# A minibinder for a Bacilli acetyltransferase, substitution by substitution

The starting design was an 80-residue, four-helix minibinder, modelled against an N-acetyltransferase domain-containing protein from Bacilli. All structures and binding outcomes here were computed, not measured.

Target sequence: MIIRPIQSEDNAEIEAVIRDCLIEFGGNREGLAWQDDSLRALSRYYEPEGRAYWVVEKDGRVIGGAGIAPFADSSEVCELQKMYLRQEIRGTGIAAQLLATCLDFAKRHYKQCYLETLQTMEAANRFYRKHGFRKLEVPLAGSEHFACDAWYIMDLHS

Starting binder: MSPALRDLERAVRLLEAGEPPTPELAREFFRYAQDLQFEDVDDEQERAQRVFERYERVRERLAGDPVMREAQAEAGRALR

Backbone model:
Amino acid sequence: MIIRPIQSEDNAEIEAVIRDCLIEFGGNREGLAWQDDSLRALSRYYEPEGRAYWVVEKDGRVIGGAGIAPFADSSEVCELQKMYLRQEIRGTGIAAQLLATCLDFAKRHYKQCYLETLQTMEAANRFYRKHGFRKLEVPLAGSEHFACDAWYIMDLHS
Amino acid sequence: MSPALRDLERAVRLLEAGEPPTPELAREFFRYAQDLQFEDVDDEQERAQRVFERYERVRERLAGDPVMREAQAEAGRALR
Repeated sequence: MIIRPIQSEDNAEIEAVIRDCLIEFGGNREGLAWQDDSLRALSRYYEPEGRAYWVVEKDGRVIGGAGIAPFADSSEVCELQKMYLRQEIRGTGIAAQLLATCLDFAKRHYKQCYLETLQTMEAANRFYRKHGFRKLEVPLAGSEHFACDAWYIMDLHS
Repeated sequence: MSPALRDLERAVRLLEAGEPPTPELAREFFRYAQDLQFEDVDDEQERAQRVFERYERVRERLAGDPVMREAQAEAGRALR
């Protein structure tokens, strides 16, 4: 498996990965994730300075990815975004490698990295704490994902 | 064995055997499948692939079940 920056040639495959994951978990509804216009040309969304997206390639196919973008237009706080993995690479440890790649980029552009998840996702919560995130009592101002009930932040230069 | 893999396999086995989906069982089914992306199953990769194939068949078979649909929607609220 190879982690590499997204290219425009990846856009169709990564859109399919993301949409298939959304369908799997009932996210294929009118709403933020499904109606996100950036999904049609994900590489273009991540072109501006301070944004980046990486794909996971296996046997010449795109099978996952994750990215970094500003949180609520902040120049100091980024958000871990669009971490989606096809079923066949879940449980492989690739999420740790994706996170490390994302955080190496984030350190060059931001002071903190933020994310939201669910308290019931026990492995996700352990994973983020293991990798240096600390849990917050409330979401950061500007959060629009009201269904999440666990919030994490990492100081990138501590 | 990875806890998420063990728990997913158990949920899949119960639903394959015909256990009616309770809210808790349905929630675990989707949560563990989603949560497994954060784990490394080490030398159990082939077992994980077989469990995911069974998971997909169960998910398709029960797609119309209202308890399964509610749990699926709950899992999807975490997607960004």

The binder's second helix set Phe38 among the target's Met121, Phe127 and Tyr128, while Asp35 hydrogen-bonded to the target backbone nearby. The following loop ran along target Gly91 to Gly93. The third helix faced target Glu24, Gln87 and Arg90, and the fourth helix and tail lay across target Phe25.

## Round 1: Arg31Pro and Phe52Arg

In the model, Arg31Pro with Phe52Arg appeared to leave the binder far worse at binding. Arg31 had rested against target Thr120, and Phe52 against target Gln87 and Arg90, but the variant could not be placed reliably. Proline may have disrupted the second helix, or the new arginine may have repelled Arg90. Neither was kept.

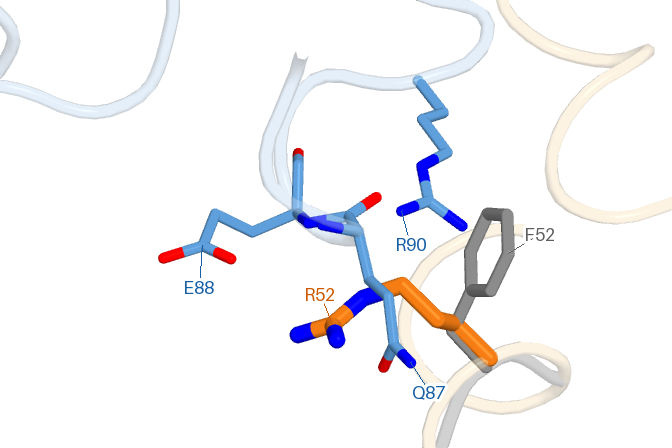
Phe52Arg overlaid on the earlier pose near target Gln87, Glu88 and Arg90, with the old side chain gray, the new one orange and target residues blue. Each close-up shows one of several predicted models, with close polar atoms joined by dashes; the text counts only contacts that most of the models share.

## Round 2: Arg31Ile and Phe38Val

Arg31Ile and Phe38Val together made predicted binding stronger. Ile31 kept the contact with target Thr120 and added Met121, a plausible partner for a hydrophobic side chain. The smaller Val38 gave up target Met121 and Tyr128 but picked up Ala95. This comparison alone could not apportion the credit, and both were carried forward.

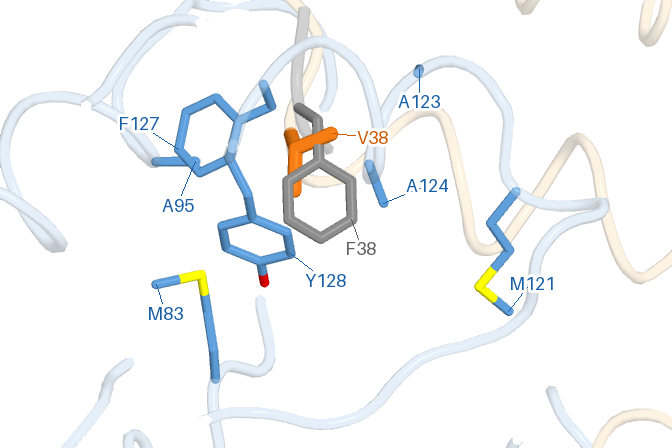
Phe38Val among target residues including Ala95, Met121, Phe127 and Tyr128.

## Round 3: Gln37Leu

What Gln37Leu did, basically, was sharply reduce predicted binding. Gln37 had touched target Phe25 and Arg90 and hydrogen-bonded to the backbone of Leu85. Leucine's side chain cannot make that bond, which may help explain why no dependable bound arrangement emerged. Glutamine stayed.

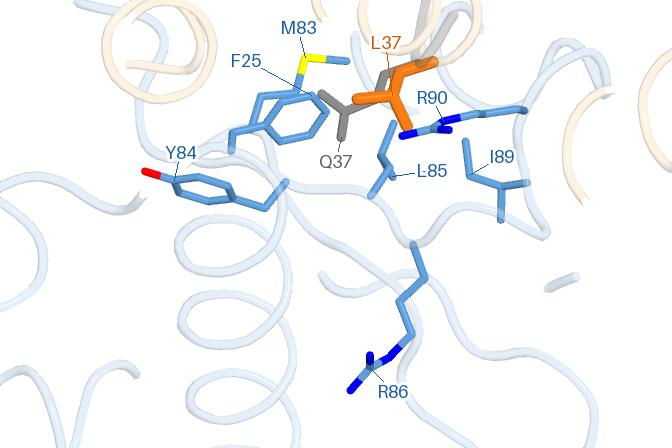
Gln37Leu with target residues including Phe25, Leu85 and Arg90.

## Round 4: Asp35Tyr and Gln49Val

If tested, Asp35Tyr with Gln49Val would be expected to come out far behind the best design so far. Asp35 had bonded to the backbone of target Glu122, Ala123 and Ala124, at the start of a helix, where exposed amide groups welcome a small carboxylate. Gln49 had bonded to the backbone of target Gln87 and Glu88. Losing either anchor could explain why the model found no convincing fit, and the pair was dropped.

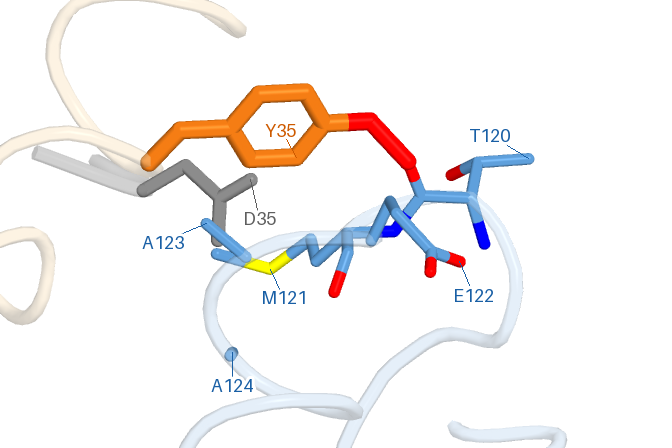
Asp35Tyr beside the target stretch from Thr120 to Ala124.

## Round 5: Glu56Leu and Arg77Lys

Glu56Leu with Arg77Lys seemed to leave computed affinity much lower. Leu56 leaned on target Glu24 but lacked glutamate's hydrogen bond to Gln87, and neighbouring binder Tyr55 lost its bond to Glu24. Lys77, like the arginine, only grazed the target. A greasy residue in a polar patch is one plausible cause, though it was not isolated. Both were discarded.

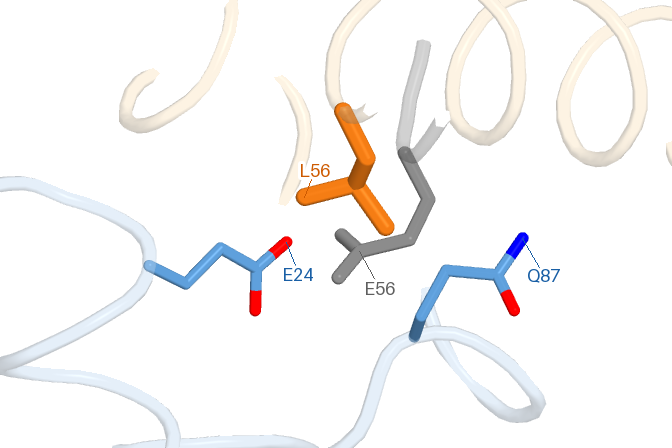
Glu56Leu with target Glu24 and Gln87.

## Round 6: Phe52Tyr and Gln72Asn

Binding-wise, the Phe52Tyr and Gln72Asn variant was predicted to be about unchanged. Tyr52 kept target Arg90 and added Gln87. The shorter Asn72 bonded to the backbone of target Glu24 and Gly26 instead of Ile23 and Glu24. These conservative swaps may each have been neutral or may have offset one another, and neither was adopted.

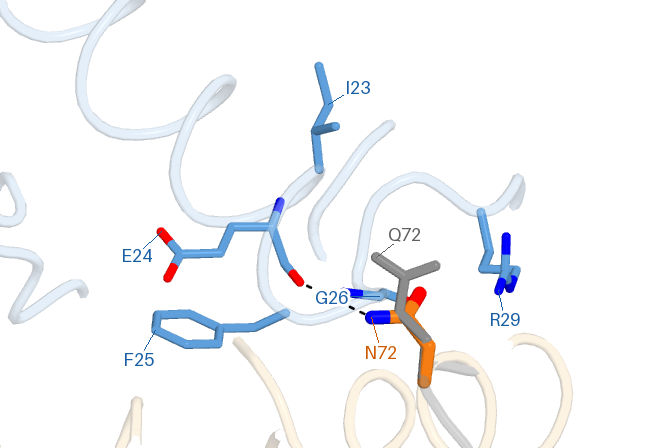
Gln72Asn near target Ile23 to Gly26 and Arg29.

## Round 7: Arg77Glu

In the model, Arg77Glu appeared to make the binder worse at binding. Arg77 had only brushed target His145 and Ala147, whereas Glu77 settled against Ala147. In the binder's tail, Leu79 lost a hydrogen bond to His145 and Arg80 gained one. These trades did not clearly explain the decline. Arginine remained.

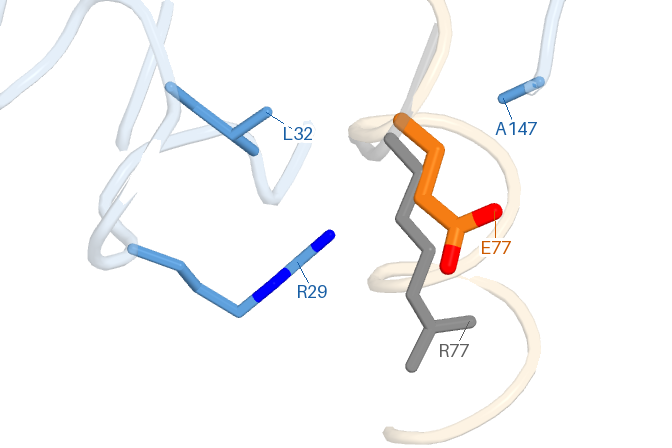
Arg77Glu with target Arg29, Leu32 and Ala147.

## Round 8: Gln37Arg and Asp40Phe

Gln37Arg with Asp40Phe made predicted binding much weaker. The variant had no trustworthy docked position. Arginine replaced a hydrogen-bonding amide with a positive charge near target Arg90, while phenylalanine put a bulky ring where Asp40 had met target Thr92 and Gly93. Either could have been disruptive, and both were left behind.

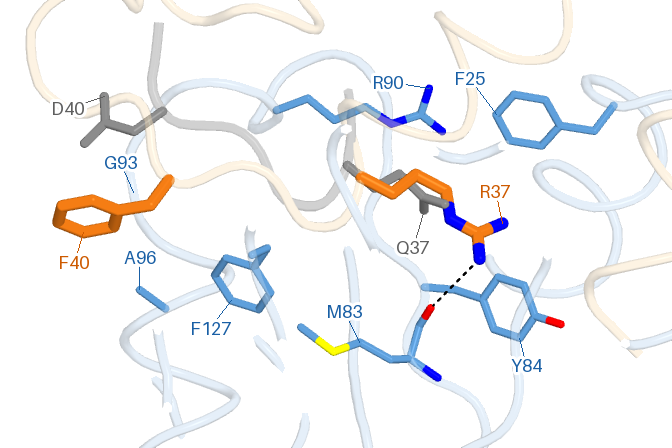
Gln37Arg and Asp40Phe with target residues including Phe25, Arg90 and Gly93.

## Round 9: Val38Phe

What Val38Phe did was boost modelled binding. The restored ring regained target Met121 and Tyr128 and reached Met83, probably filling this hydrophobic pocket better than valine. Binder Phe30 and Ala33 also returned to target Phe25.

Phe38 was kept. The best design so far now differed from the start only by Arg31Ile, which pointed to isoleucine as the source of the gain in round 2.

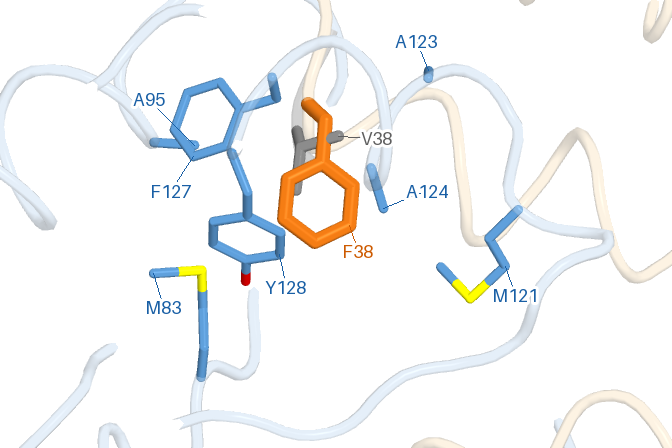
Val38Phe among target residues including Met83, Met121, Phe127 and Tyr128.

## Round 10: Pro3Gln and Ala75Trp

In a test, Pro3Gln with Ala75Trp would be expected to trail the best design so far. Position 3 made no lasting target contact either way. Ala75 had skimmed target Phe25 and Leu118, and tryptophan pressed against both, plus Met121. However, binder Arg77 lost its contact with Leu118 and its bond to the backbone of target Ala147, so the large ring may have nudged the fourth helix. The pair was set aside.

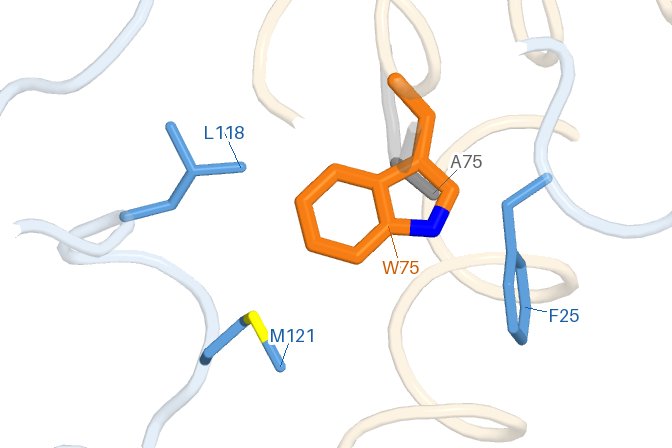
Ala75Trp with target Phe25, Leu118 and Met121.

## Round 11: Val41Gln and Arg77Ile

Val41Gln with Arg77Ile seemed to leave predicted affinity far lower. Gln41 preserved valine's contacts with target Gly91, but nearby binder Glu39 lost its backbone bond to target Gly93. Ile77 still touched target Ala147, yet no longer bonded to its backbone or reached Leu118. The damage could have come from either site, and neither change was retained.

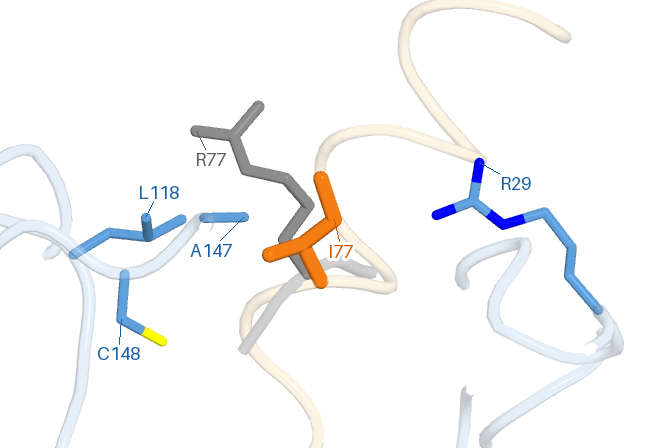
Arg77Ile with target Arg29, Leu118, Ala147 and Cys148.

## Round 12: Ala78Gln

In terms of computed binding, the Ala78Gln variant was impaired. Glutamine kept alanine's contact with target Leu118 and added Met121, while binder Ala33 lost a bond to target Arg90. Fitting a polar amide against two hydrophobic side chains may have cost more than the extra contact returned. Alanine stayed.

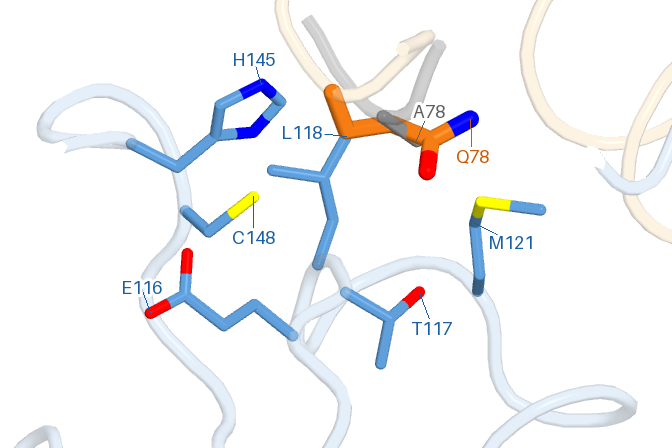
Ala78Gln with target residues including Leu118, Met121 and His145.

## Round 13: Asp42Glu and Glu44Asp

In the model, Asp42Glu with Glu44Asp appeared to leave the binder better at binding. Both loop substitutions changed length while preserving charge. Position 42 still only grazed target Gly91, and position 44 had no consistent partner. Binder Arg69 gained packing against target Arg29, but the contacts offered no clear explanation. Both were carried forward.

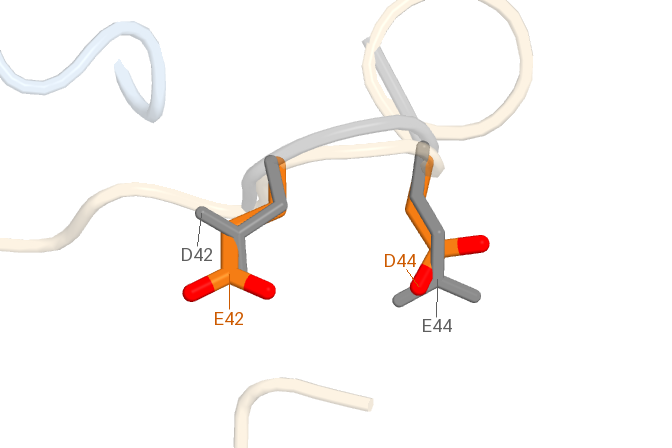
Asp42Glu and Glu44Asp, with no target residue near enough to be drawn.

## Round 14: Val41Pro and Leu79Arg

Val41Pro with Leu79Arg made predicted binding far weaker. Proline, which has no backbone amide hydrogen, lost the bond to target Gly91 and met Thr92 and Gly93 instead. Leu79 had nestled among target Leu22, Phe25 and Tyr84. Arginine kept only Tyr84 and bonded to the backbone of Met83, bringing charge into a hydrophobic spot. Either change could have hurt, and both were dropped.

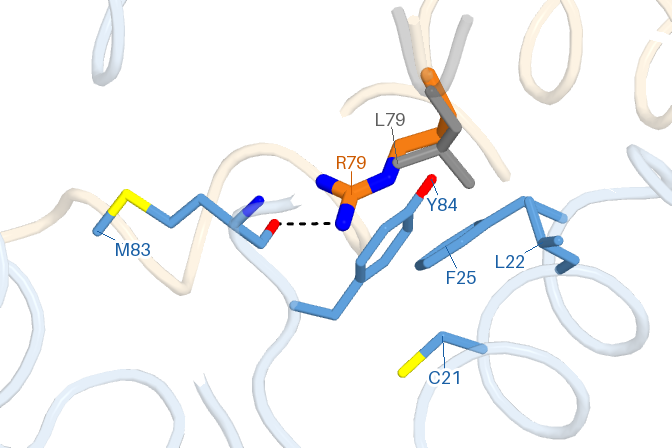
Leu79Arg with target residues including Leu22, Phe25, Met83 and Tyr84.

## Round 15: Arg59Ser and Arg69Lys

What Arg59Ser and Arg69Lys did, in essence, was greatly reduce modelled binding. Serine lost arginine's contact with target Glu24, and presumably a favorable charge attraction too. Lys69 scarcely reached target Arg29, which Arg69 had packed against and bonded through its backbone despite their like charges. Binder Gln72 also lost its bond to Arg29. Both arginines stayed.

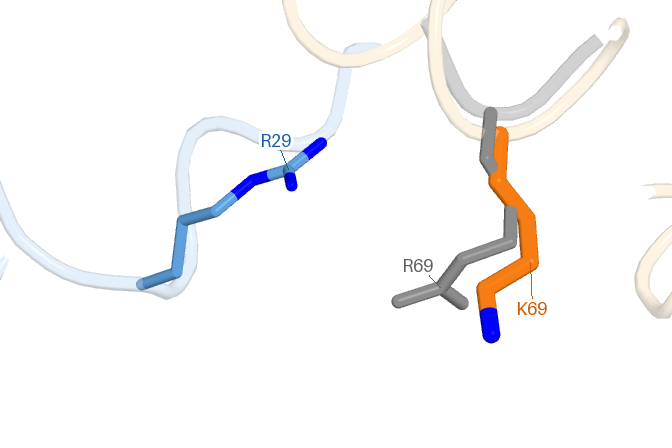
Arg69Lys beside target Arg29.

## Round 16: Gln37Leu

If tested on the updated binder, Gln37Leu would be expected to fall far behind the best design so far. Unlike in round 3, the variant could be placed: leucine kept target Leu85 but exchanged Arg90 for Met83, and binder Ala33 lost its bond to Arg90. Glutamine had no bond to Leu85 in this background, so its value may lie more broadly in offering a neutral, polar neighbour to Arg90. It was retained.

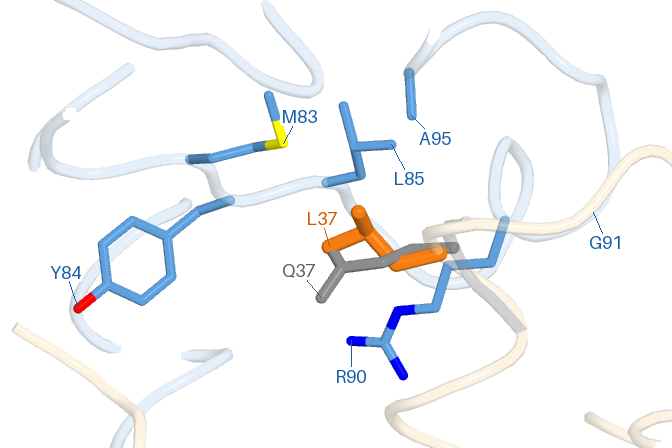
Gln37Leu with target residues including Met83, Leu85 and Arg90.

## Round 17: Phe52Tyr and Glu56Asn

Phe52Tyr with Glu56Asn seemed to leave predicted affinity higher. Tyr52 lay against target Gln87 and Arg90, as phenylalanine had. Asn56 preserved the hydrogen bond to Gln87 while removing a negative charge near target Glu24. Relief of that repulsion is a reasonable explanation, although neither substitution was tried alone. Leucine in round 5 had also removed the charge, but sacrificed the bond. Tyr52 and Asn56 were kept.

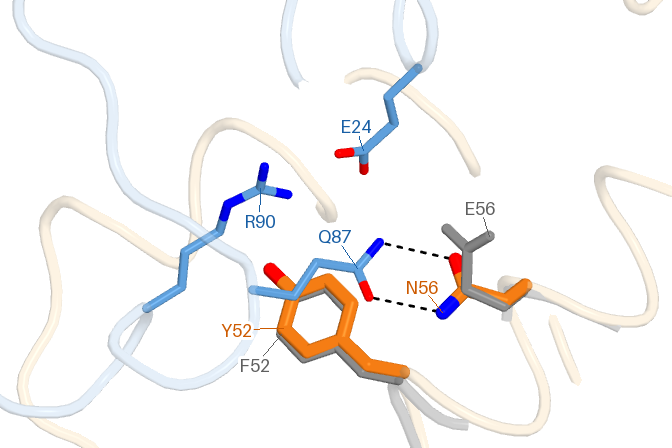
Phe52Tyr and Glu56Asn with target Glu24, Gln87 and Arg90.

## What this target wants from a binder

The best design overall came from round 17. It carried Arg31Ile, Asp42Glu, Glu44Asp, Phe52Tyr and Glu56Asn, and was predicted to bind far better than the start.

Final binder: MSPALRDLERAVRLLEAGEPPTPELAREFFIYAQDLQFEDVEDDQERAQRVYERYNRVRERLAGDPVMREAQAEAGRALR

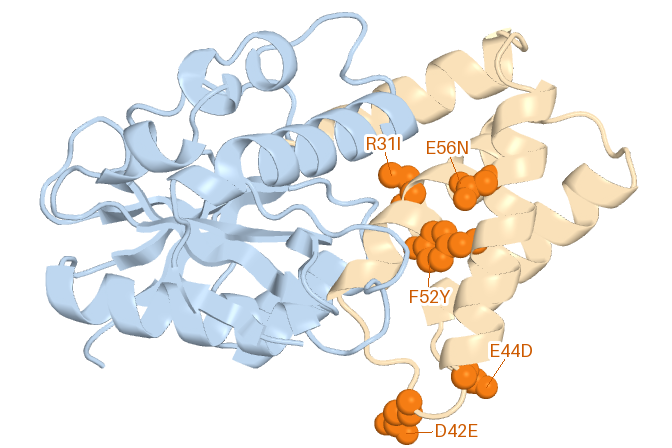
The final complex, with the target pale blue, the binder pale orange and side chains that differ from the start as orange spheres.

On the binder's second helix, the predictions favored hydrophobic Ile31 beside target Met121, aromatic Phe38 in the pocket lined by target Phe127 and Tyr128, and polar Gln37 next to target Arg90. On the fourth helix, they preferred arginine to glutamate at 77 and small alanine to glutamine at 78.

Paired substitutions gave less certain support to a backbone-binding Asp35, a loop able to bond with target Gly91 and Gly93, and a hydrophobic Leu79. They also leaned toward an aromatic residue at binder position 52, a neutral amide at 56, arginines at 59 and 69 and, for unclear reasons, Glu42 with Asp44.

The predictions disfavored variants that put proline in the contacting helix or loop, replaced hydrogen-bonding side chains with greasy ones, or added bulk near target Leu118. A side chain that touched more of the target did not necessarily improve predicted binding.